Engineer: The target is a bacterial nucleotidyltransferase domain protein: MPINEEILKIKDIILNSVDCERIYLFGSYAYGTPTADSDYDFYVVLKDDFPEKPIIAMEMINRSLMNFNTRMPIDVLANYKNRFEYRSSQPTIERKINKEGILLYG

The starting antibody Fv, numbered sequentially along each chain, is: VH: QVHLVQSGAEVKEPGSSVTVSCKASGGSFRRRVISWVRQAPGQGLEWMGGILIARGLTTSAQRFQGRVTFTADESTTTVYMDLSSLRSDDTAVYYCARGLGELPPNSKEIRNEPFDSWGQGTLVTVSS VL: EIVMTQSPATLSLSSGERATLSCRASRSVYISLAWYQQKPGQAPRLLIYDIFIRDTGFSARFAGSGSGTEFTLTISSLQSEDSAIYYCQQSRKGEPATFGQGTKVEIK

In silico complex, binder last:
Amino acid sequence: MPINEEILKIKDIILNSVDCERIYLFGSYAYGTPTADSDYDFYVVLKDDFPEKPIIAMEMINRSLMNFNTRMPIDVLANYKNRFEYRSSQPTIERKINKEGILLYG
Amino acid sequence: QVHLVQSGAEVKEPGSSVTVSCKASGGSFRRRVISWVRQAPGQGLEWMGGILIARGLTTSAQRFQGRVTFTADESTTTVYMDLSSLRSDDTAVYYCARGLGELPPNSKEIRNEPFDSWGQGTLVTVSS
Amino acid sequence: EIVMTQSPATLSLSSGERATLSCRASRSVYISLAWYQQKPGQAPRLLIYDIFIRDTGFSARFAGSGSGTEFTLTISSLQSEDSAIYYCQQSRKGEPATFGQGTKVEIK
């Protein structure tokens, strides 16, 4: 499993930044094909009653990550639980994440 | 450095109640979960529940529901565990312990977490 | 609730040997697995969290591994100060926290 200490530390920063249901790792690190140019890709499933829009949640998380020292670019996506579940029923990135992503929290 | 200092040992009669205090110092306390774990003599560890001070949220293990209450005094950074209807099998060392993560502002629920700091323990002996 | 089962109950080894401690969960705990060290008369001390992240102050001799329901703590070169009881703990979201019953490690 390609999970490393950096990935888990980023997961903790996300957990301490926003109130969420799940955190997935996706992309090349989750699917087993990372290169030197790969990003860490996270998807945050927010609680449906999260008080801000998903774009604001992503901004909050990125602000908390500003002081985390890593050479890897970090990409964070977010959506409310009901929207994640609806999009998972459609041919979307969320369907792949729900099926093949690595659940780090939830 | 975070320090958790607990109140002293207690000897209690069956049927009575005990309050164990846990004073936190040396860091932010308000958005941390303080949990309680007990250990009977020669036995393993048993989680009892905990409290998030910032919002007064509590959780307790089903075994202790109805007998345990967690409270906090934010002004003194102290949490309290009240255990009632004591029995001889409640004899144990009671630890307070701090959860690893700091919860988001205005969090609405307690996260279960590992415990990165522990109090020194409080022996509660329930005479038979 | 999730039952955590540790083996062996006691592990007696010579200084310098490799110790291997096992922890099994009755249901998947995903990544939410921690290890604690407890010496006589002391509170437990967090050793490892999230399966393999060592807490500050523990030697690289301590390593965690596993996934899902099966987890291992390895001490690569056992030192006299490692004599203690080791507990695993799950903290899966939505579950009450539970501990294994412990493995006592002793030096012959």

Analyst: Every structure and binding outcome here is a computed prediction, not a measurement.

Engineer: What does light Asp50Met/Lys93Ile do? Asp50, in CDR-L2, lies against target Leu8 and pairs with Lys11, close to the like-charged Asp12. Lys93, in CDR-L3, forms a salt bridge with target Glu21 and rests on Tyr105 and Gly106.

Analyst: This mutant is predicted to bind far worse than the starting design, our reference, and has no reliable pose. Neither new side chain can form a salt bridge, but their effects can't be separated.

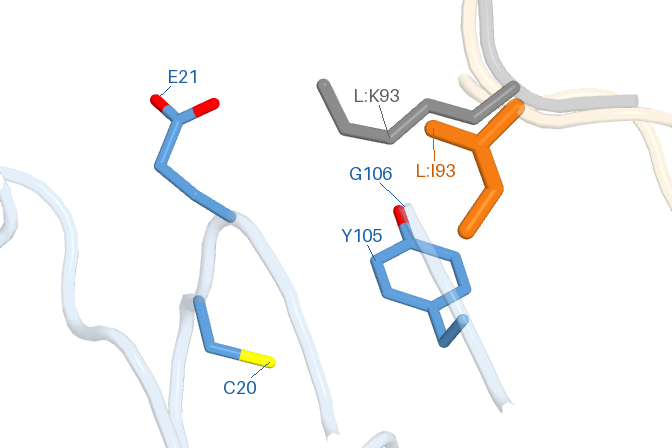
Light Lys93Ile is overlaid on the reference pose near target Glu21, Tyr105 and Gly106, with the old side chain gray, the new one orange and target residues blue. These views use one predicted model apiece and draw its polar contacts as dashes; the text goes by what most predictions agree on, which may be fewer bonds.

Engineer: And heavy Glu102Asn with light Lys93Thr? Glu102, in CDR-H3, only grazes target Asn16.

Analyst: The pair is predicted to diminish binding sharply, leaving the placement uncertain. Threonine is polar but short and uncharged, so losing the bridge to target Glu21 may matter, though the heavy change could contribute.

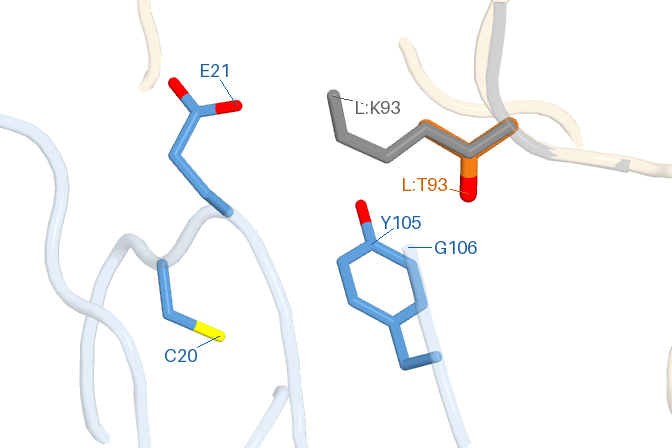
Light Lys93Thr is overlaid on the reference pose beside target Glu21, Tyr105 and Gly106.

Engineer: What about light Lys93Leu alone, at that same contact with target Glu21?

Analyst: It is predicted to bind far worse, with no dependable pose. Leucine offers hydrocarbon for packing but no charge, which suggests that lysine's positive tip is important here.

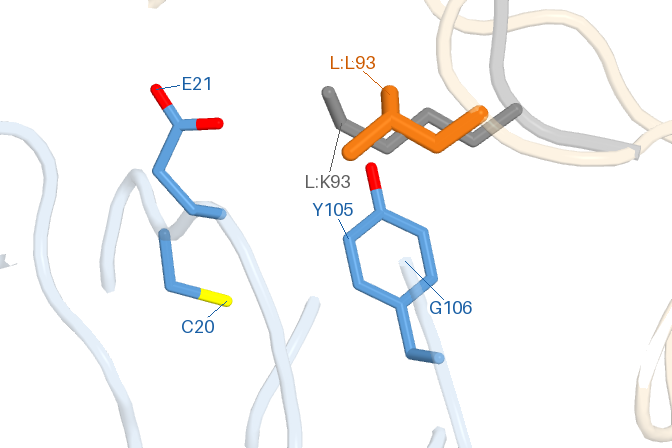
Light Lys93Leu is shown with target Glu21, Tyr105 and Gly106.

Engineer: Next is heavy Arg111Gly. This CDR-H3 arginine hydrogen-bonds to target Asn16 and the Leu15 backbone, and lies against Leu15 and Tyr105.

Analyst: That is predicted to diminish binding greatly, and no clear complex emerges. Glycine removes the side chain that supplies both packing and hydrogen bonds, and may loosen the loop.

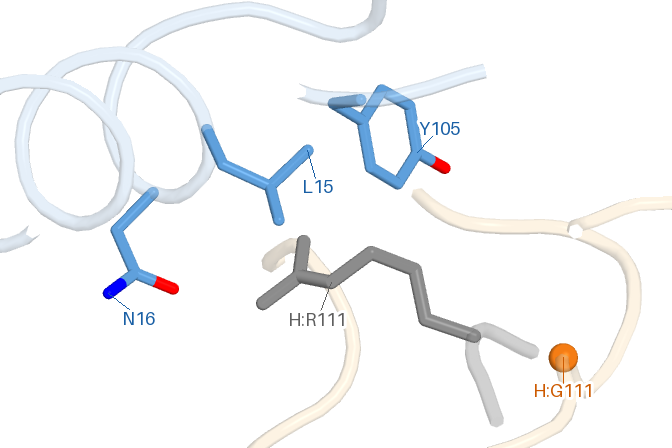
Heavy Arg111Gly is shown with target Leu15, Asn16 and Tyr105.

Engineer: How does heavy Gly101Glu with light Asp50Ala fare? Gly101 just brushes target Asn16, while Asp50 pairs with target Lys11.

Analyst: The mutant is predicted to bind much worse, without a settled pose. Alanine gives up the salt bridge, and glutamate might crowd CDR-H3. Either could be responsible.

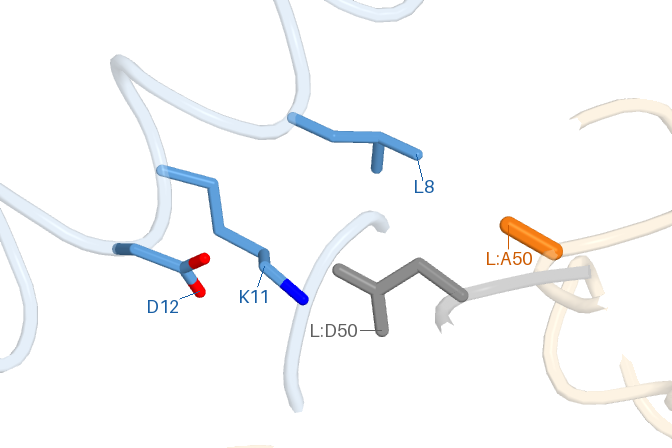
Light Asp50Ala is shown with target Leu8, Lys11 and Asp12.

Engineer: What about heavy Asn106His, in CDR-H3? The asparagine has no consistent contact with the target.

Analyst: This change is predicted to boost binding greatly, and the mutant becomes the reference. The histidine nestles against target Val18, Asp19, Phe50 and Pro51 and hydrogen-bonds to the Asp19 backbone. A polar ring probably suits this mix of hydrophobic side chains and exposed backbone. Heavy Arg31 and Glu102 also engage target Asn16, while heavy Arg111 trades its Asn16 and Tyr105 contacts for a bond to the Val18 backbone.

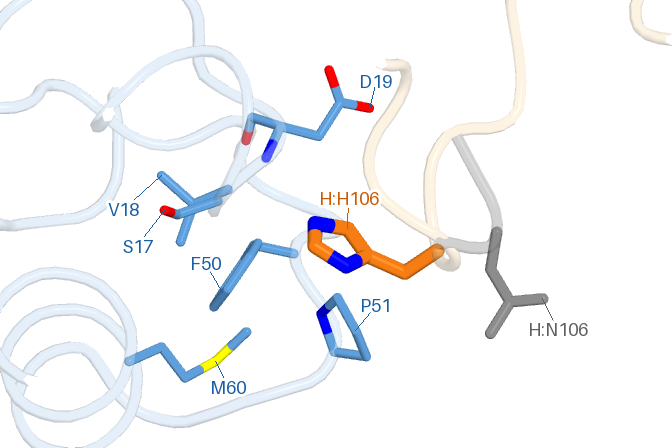
Heavy Asn106His is shown with target Val18, Asp19, Phe50 and Pro51.

Engineer: Now take light Tyr30Leu/Arg92Gln/Ala97Ile. Tyr30, in CDR-L1, rests on target Leu103. The other two, in CDR-L3, make no lasting contact.

Analyst: Together they are predicted to bind better, and all three carry into the new reference. Leu30 reaches target Tyr105 as well as Leu103, Gln92 hydrogen-bonds to the target Gly106 backbone, and Ile97 makes no steady contact. Target Asn16 regains heavy Arg111 but loses heavy Arg31 and Glu102. A closer fit at the target's C-terminus may explain the gain, though no single change can be credited.

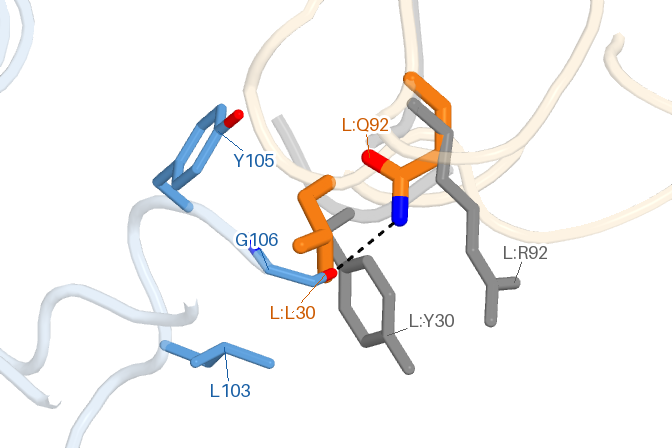
Light Tyr30Leu/Arg92Gln is shown with target Leu103, Tyr105 and Gly106.

Engineer: And heavy Pro104Phe/Arg111Tyr? Pro104 sits on target Asn16, Ser17 and Val18, and Arg111 bonds to Leu15 and Asn16.

Analyst: That mutant is predicted to bind far worse, and its pose is unresolved. Replacing proline may reshape the loop, and tyrosine can't reproduce arginine's hydrogen bonding. The blame could lie with either.

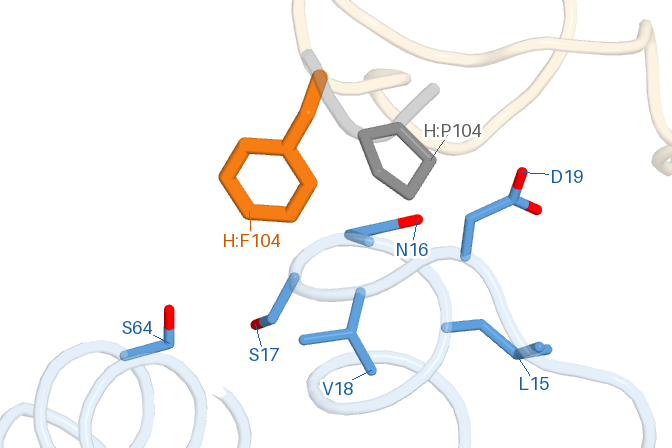
Heavy Pro104Phe is overlaid on the reference pose near target Asn16, Ser17 and Val18.

Engineer: What does heavy Arg111Glu do by itself, beside target Leu15, Asn16 and Tyr105?

Analyst: It is predicted to diminish binding severely, with no trustworthy placement. Glutamate is shorter and can't donate a hydrogen bond to a backbone carbonyl, a likely reason it fits poorly.

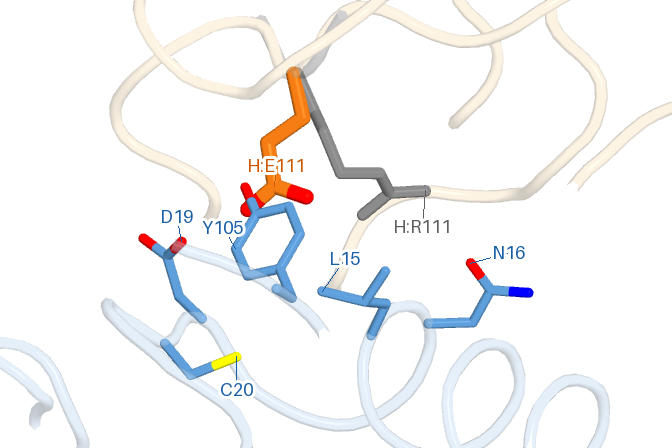
Heavy Arg111Glu is overlaid on the reference pose near target Leu15, Asn16 and Tyr105.

Engineer: Next comes heavy Leu103Ile with light Phe52Ile. Leu103 skims target Asn16, and Phe52, in CDR-L2, covers target Asn4, Glu5 and Leu8.

Analyst: This pair is predicted to boost binding, so both changes join the reference. Light Ile52 keeps the same partners, suggesting that a ring is unnecessary. Heavy Ile103 has no stable contact, but neighboring Glu102 returns to target Asn16 as Pro104 leaves it. CDR-H3 may settle differently, though the contacts don't clearly explain the gain.

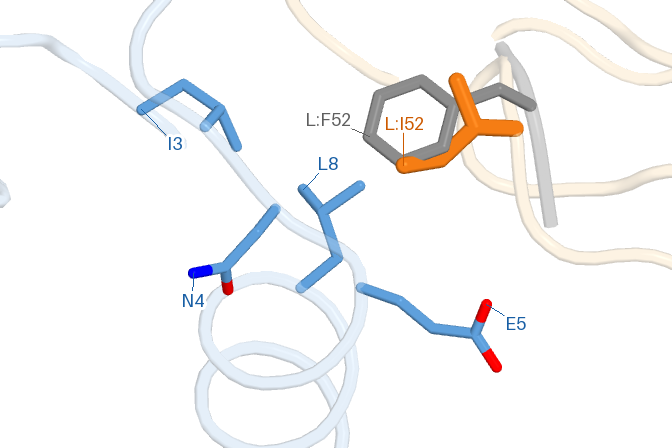
Light Phe52Ile is shown with target Asn4, Glu5 and Leu8.

Engineer: How about heavy Glu102Ser with light Ile52Lys? Glu102 now touches target Asn16 and makes a backbone hydrogen bond with it, and Ile52 lies on Asn4, Glu5 and Leu8.

Analyst: They are predicted to bind far worse, with no convincing pose. Lysine's charge may sit badly against target Leu8 despite the nearby Glu5, or serine may offer Asn16 too little surface.

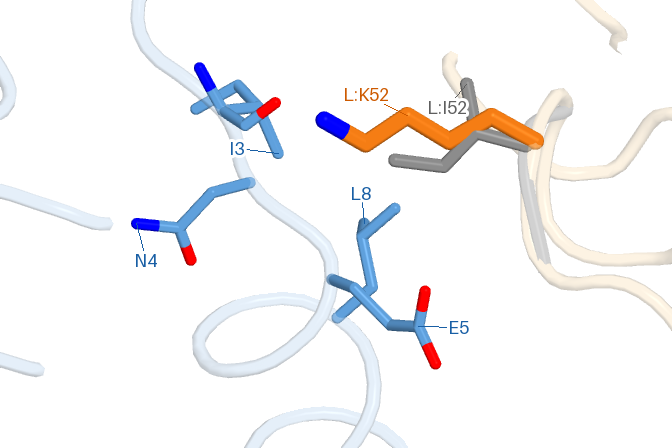
Light Ile52Lys is overlaid on the reference pose beside target Asn4, Glu5 and Leu8.

Engineer: And heavy Glu102Leu/Ser107Pro with light Ile52Gly? Ser107 leans on target Asp19, and the others have the contacts just described.

Analyst: The combination is predicted to diminish binding steeply and yields no firm pose. Glycine would uncover target Leu8, while leucine and proline could disturb CDR-H3. These possibilities remain entangled.

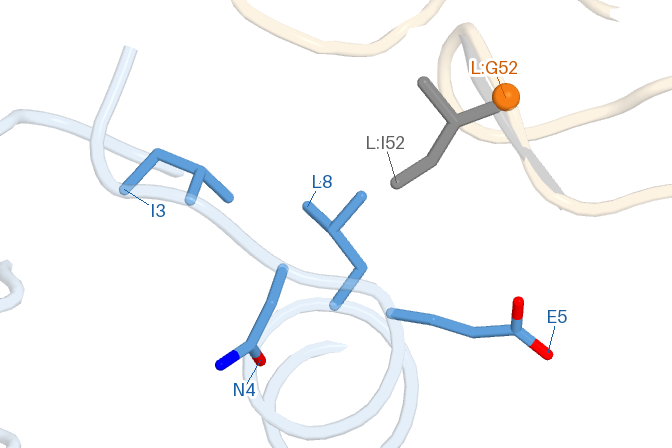
Light Ile52Gly is overlaid on the reference pose beside target Asn4, Glu5 and Leu8.

Engineer: What about light Asp50Glu/Ile53Gln? Asp50 meets target Leu8 and Lys11, and Ile53 spans target Glu5, Leu8 and Lys9.

Analyst: This mutant is predicted to bind worse. Glu50 keeps the Lys11 salt bridge, still near Asp12, but leaves Leu8, while Gln53 touches only Leu8. Thinner packing along this target helix is a plausible cause, so preserving charge may not be enough.

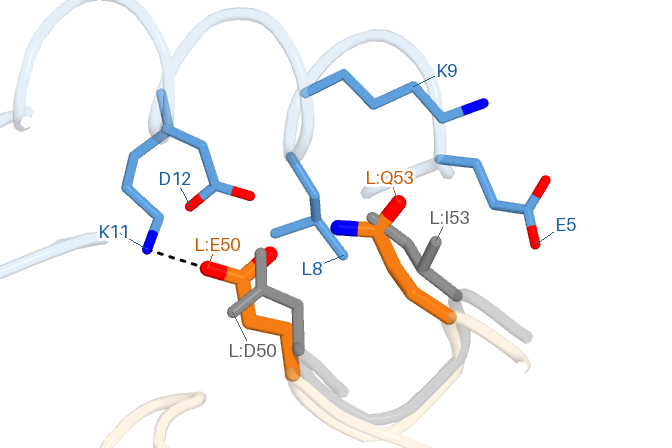
Light Asp50Glu/Ile53Gln is shown with target Glu5, Leu8, Lys9, Lys11 and Asp12.

Engineer: Then there is light Leu30Trp, where leucine contacts target Leu103 and Tyr105.

Analyst: Tryptophan is predicted to diminish binding. It keeps target Leu103 but loses Tyr105, and heavy His106 loses Val18 and its bond to the Asp19 backbone. The bulky ring may shift the antibody, and new contacts from heavy Pro104 and Ser107 to target Asp19 apparently don't compensate.

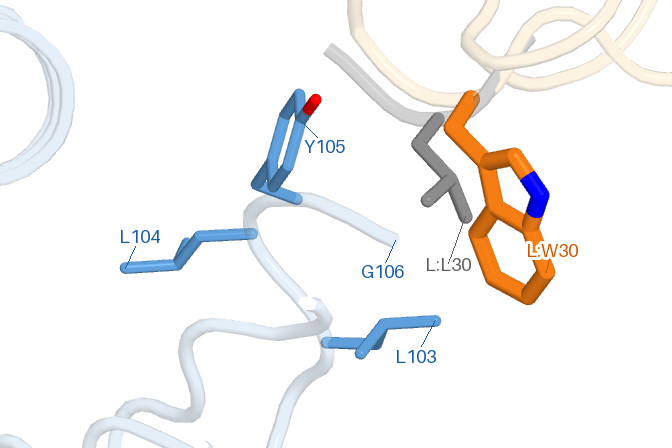
Light Leu30Trp is shown with target Leu103 and Tyr105.

Engineer: And heavy Arg111Phe, replacing the arginine that contacts target Leu15, Asn16 and Tyr105?

Analyst: It is predicted to bind far worse. The ring touches only target Leu15 and makes no hydrogen bonds, and heavy His106 again loses its backbone bond. Like the other replacements here, it suggests that arginine's reach and hydrogen bonding help position the loop.

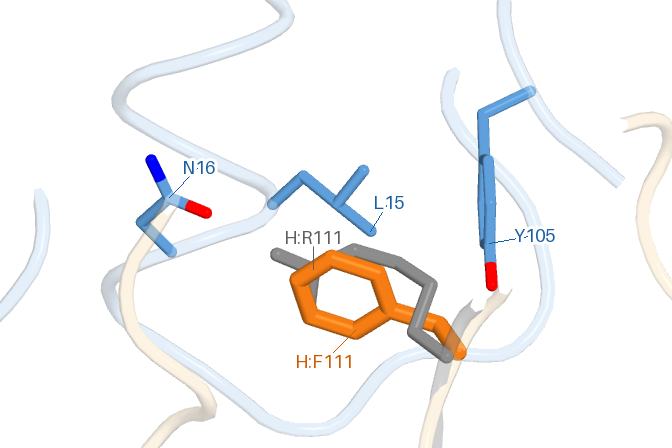
Heavy Arg111Phe is shown with target Leu15, Asn16 and Tyr105.

Engineer: Which design comes out best?

Analyst: The one with heavy Leu103Ile/Asn106His and light Tyr30Leu/Phe52Ile/Arg92Gln/Ala97Ile. It has a confidently modelled interface and is predicted to bind far better than the start: VH: QVHLVQSGAEVKEPGSSVTVSCKASGGSFRRRVISWVRQAPGQGLEWMGGILIARGLTTSAQRFQGRVTFTADESTTTVYMDLSSLRSDDTAVYYCARGLGEIPPHSKEIRNEPFDSWGQGTLVTVSS VL: EIVMTQSPATLSLSSGERATLSCRASRSVLISLAWYQQKPGQAPRLLIYDIIIRDTGFSARFAGSGSGTEFTLTISSLQSEDSAIYYCQQSQKGEPITFGQGTKVEIK

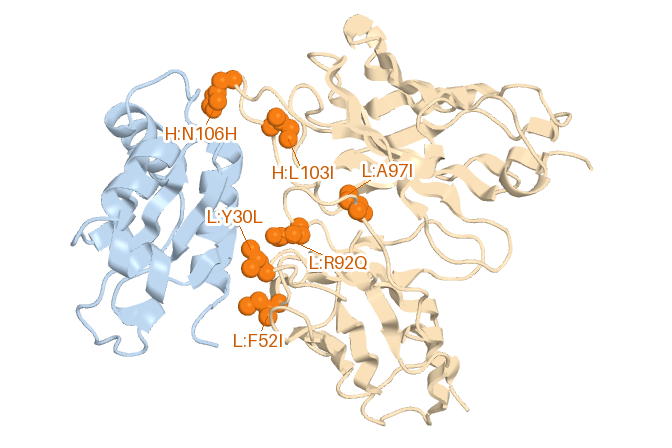
The final complex shows the target pale blue and the binder pale orange, with side chains that differ from the start as orange spheres.

Engineer: So what does this target want from a binder?

Analyst: The predictions most clearly favor a polar ring at heavy 106 against target Val18, Asp19, Phe50 and Pro51, arginine at heavy 111 for target Leu15 and Asn16, and lysine at light 93 for target Glu21. With less certainty, they favor aspartate at light 50 facing target Lys11, glutamine at light 92 by the target's C-terminus, and branched hydrophobic residues at light 30, 52 and 53, covering target Leu103, Tyr105 and Leu8. They argue against replacing heavy Arg111, neutralizing light Lys93 or putting a bulky ring at light 30, and more tentatively against stripping hydrophobic cover from target Leu8.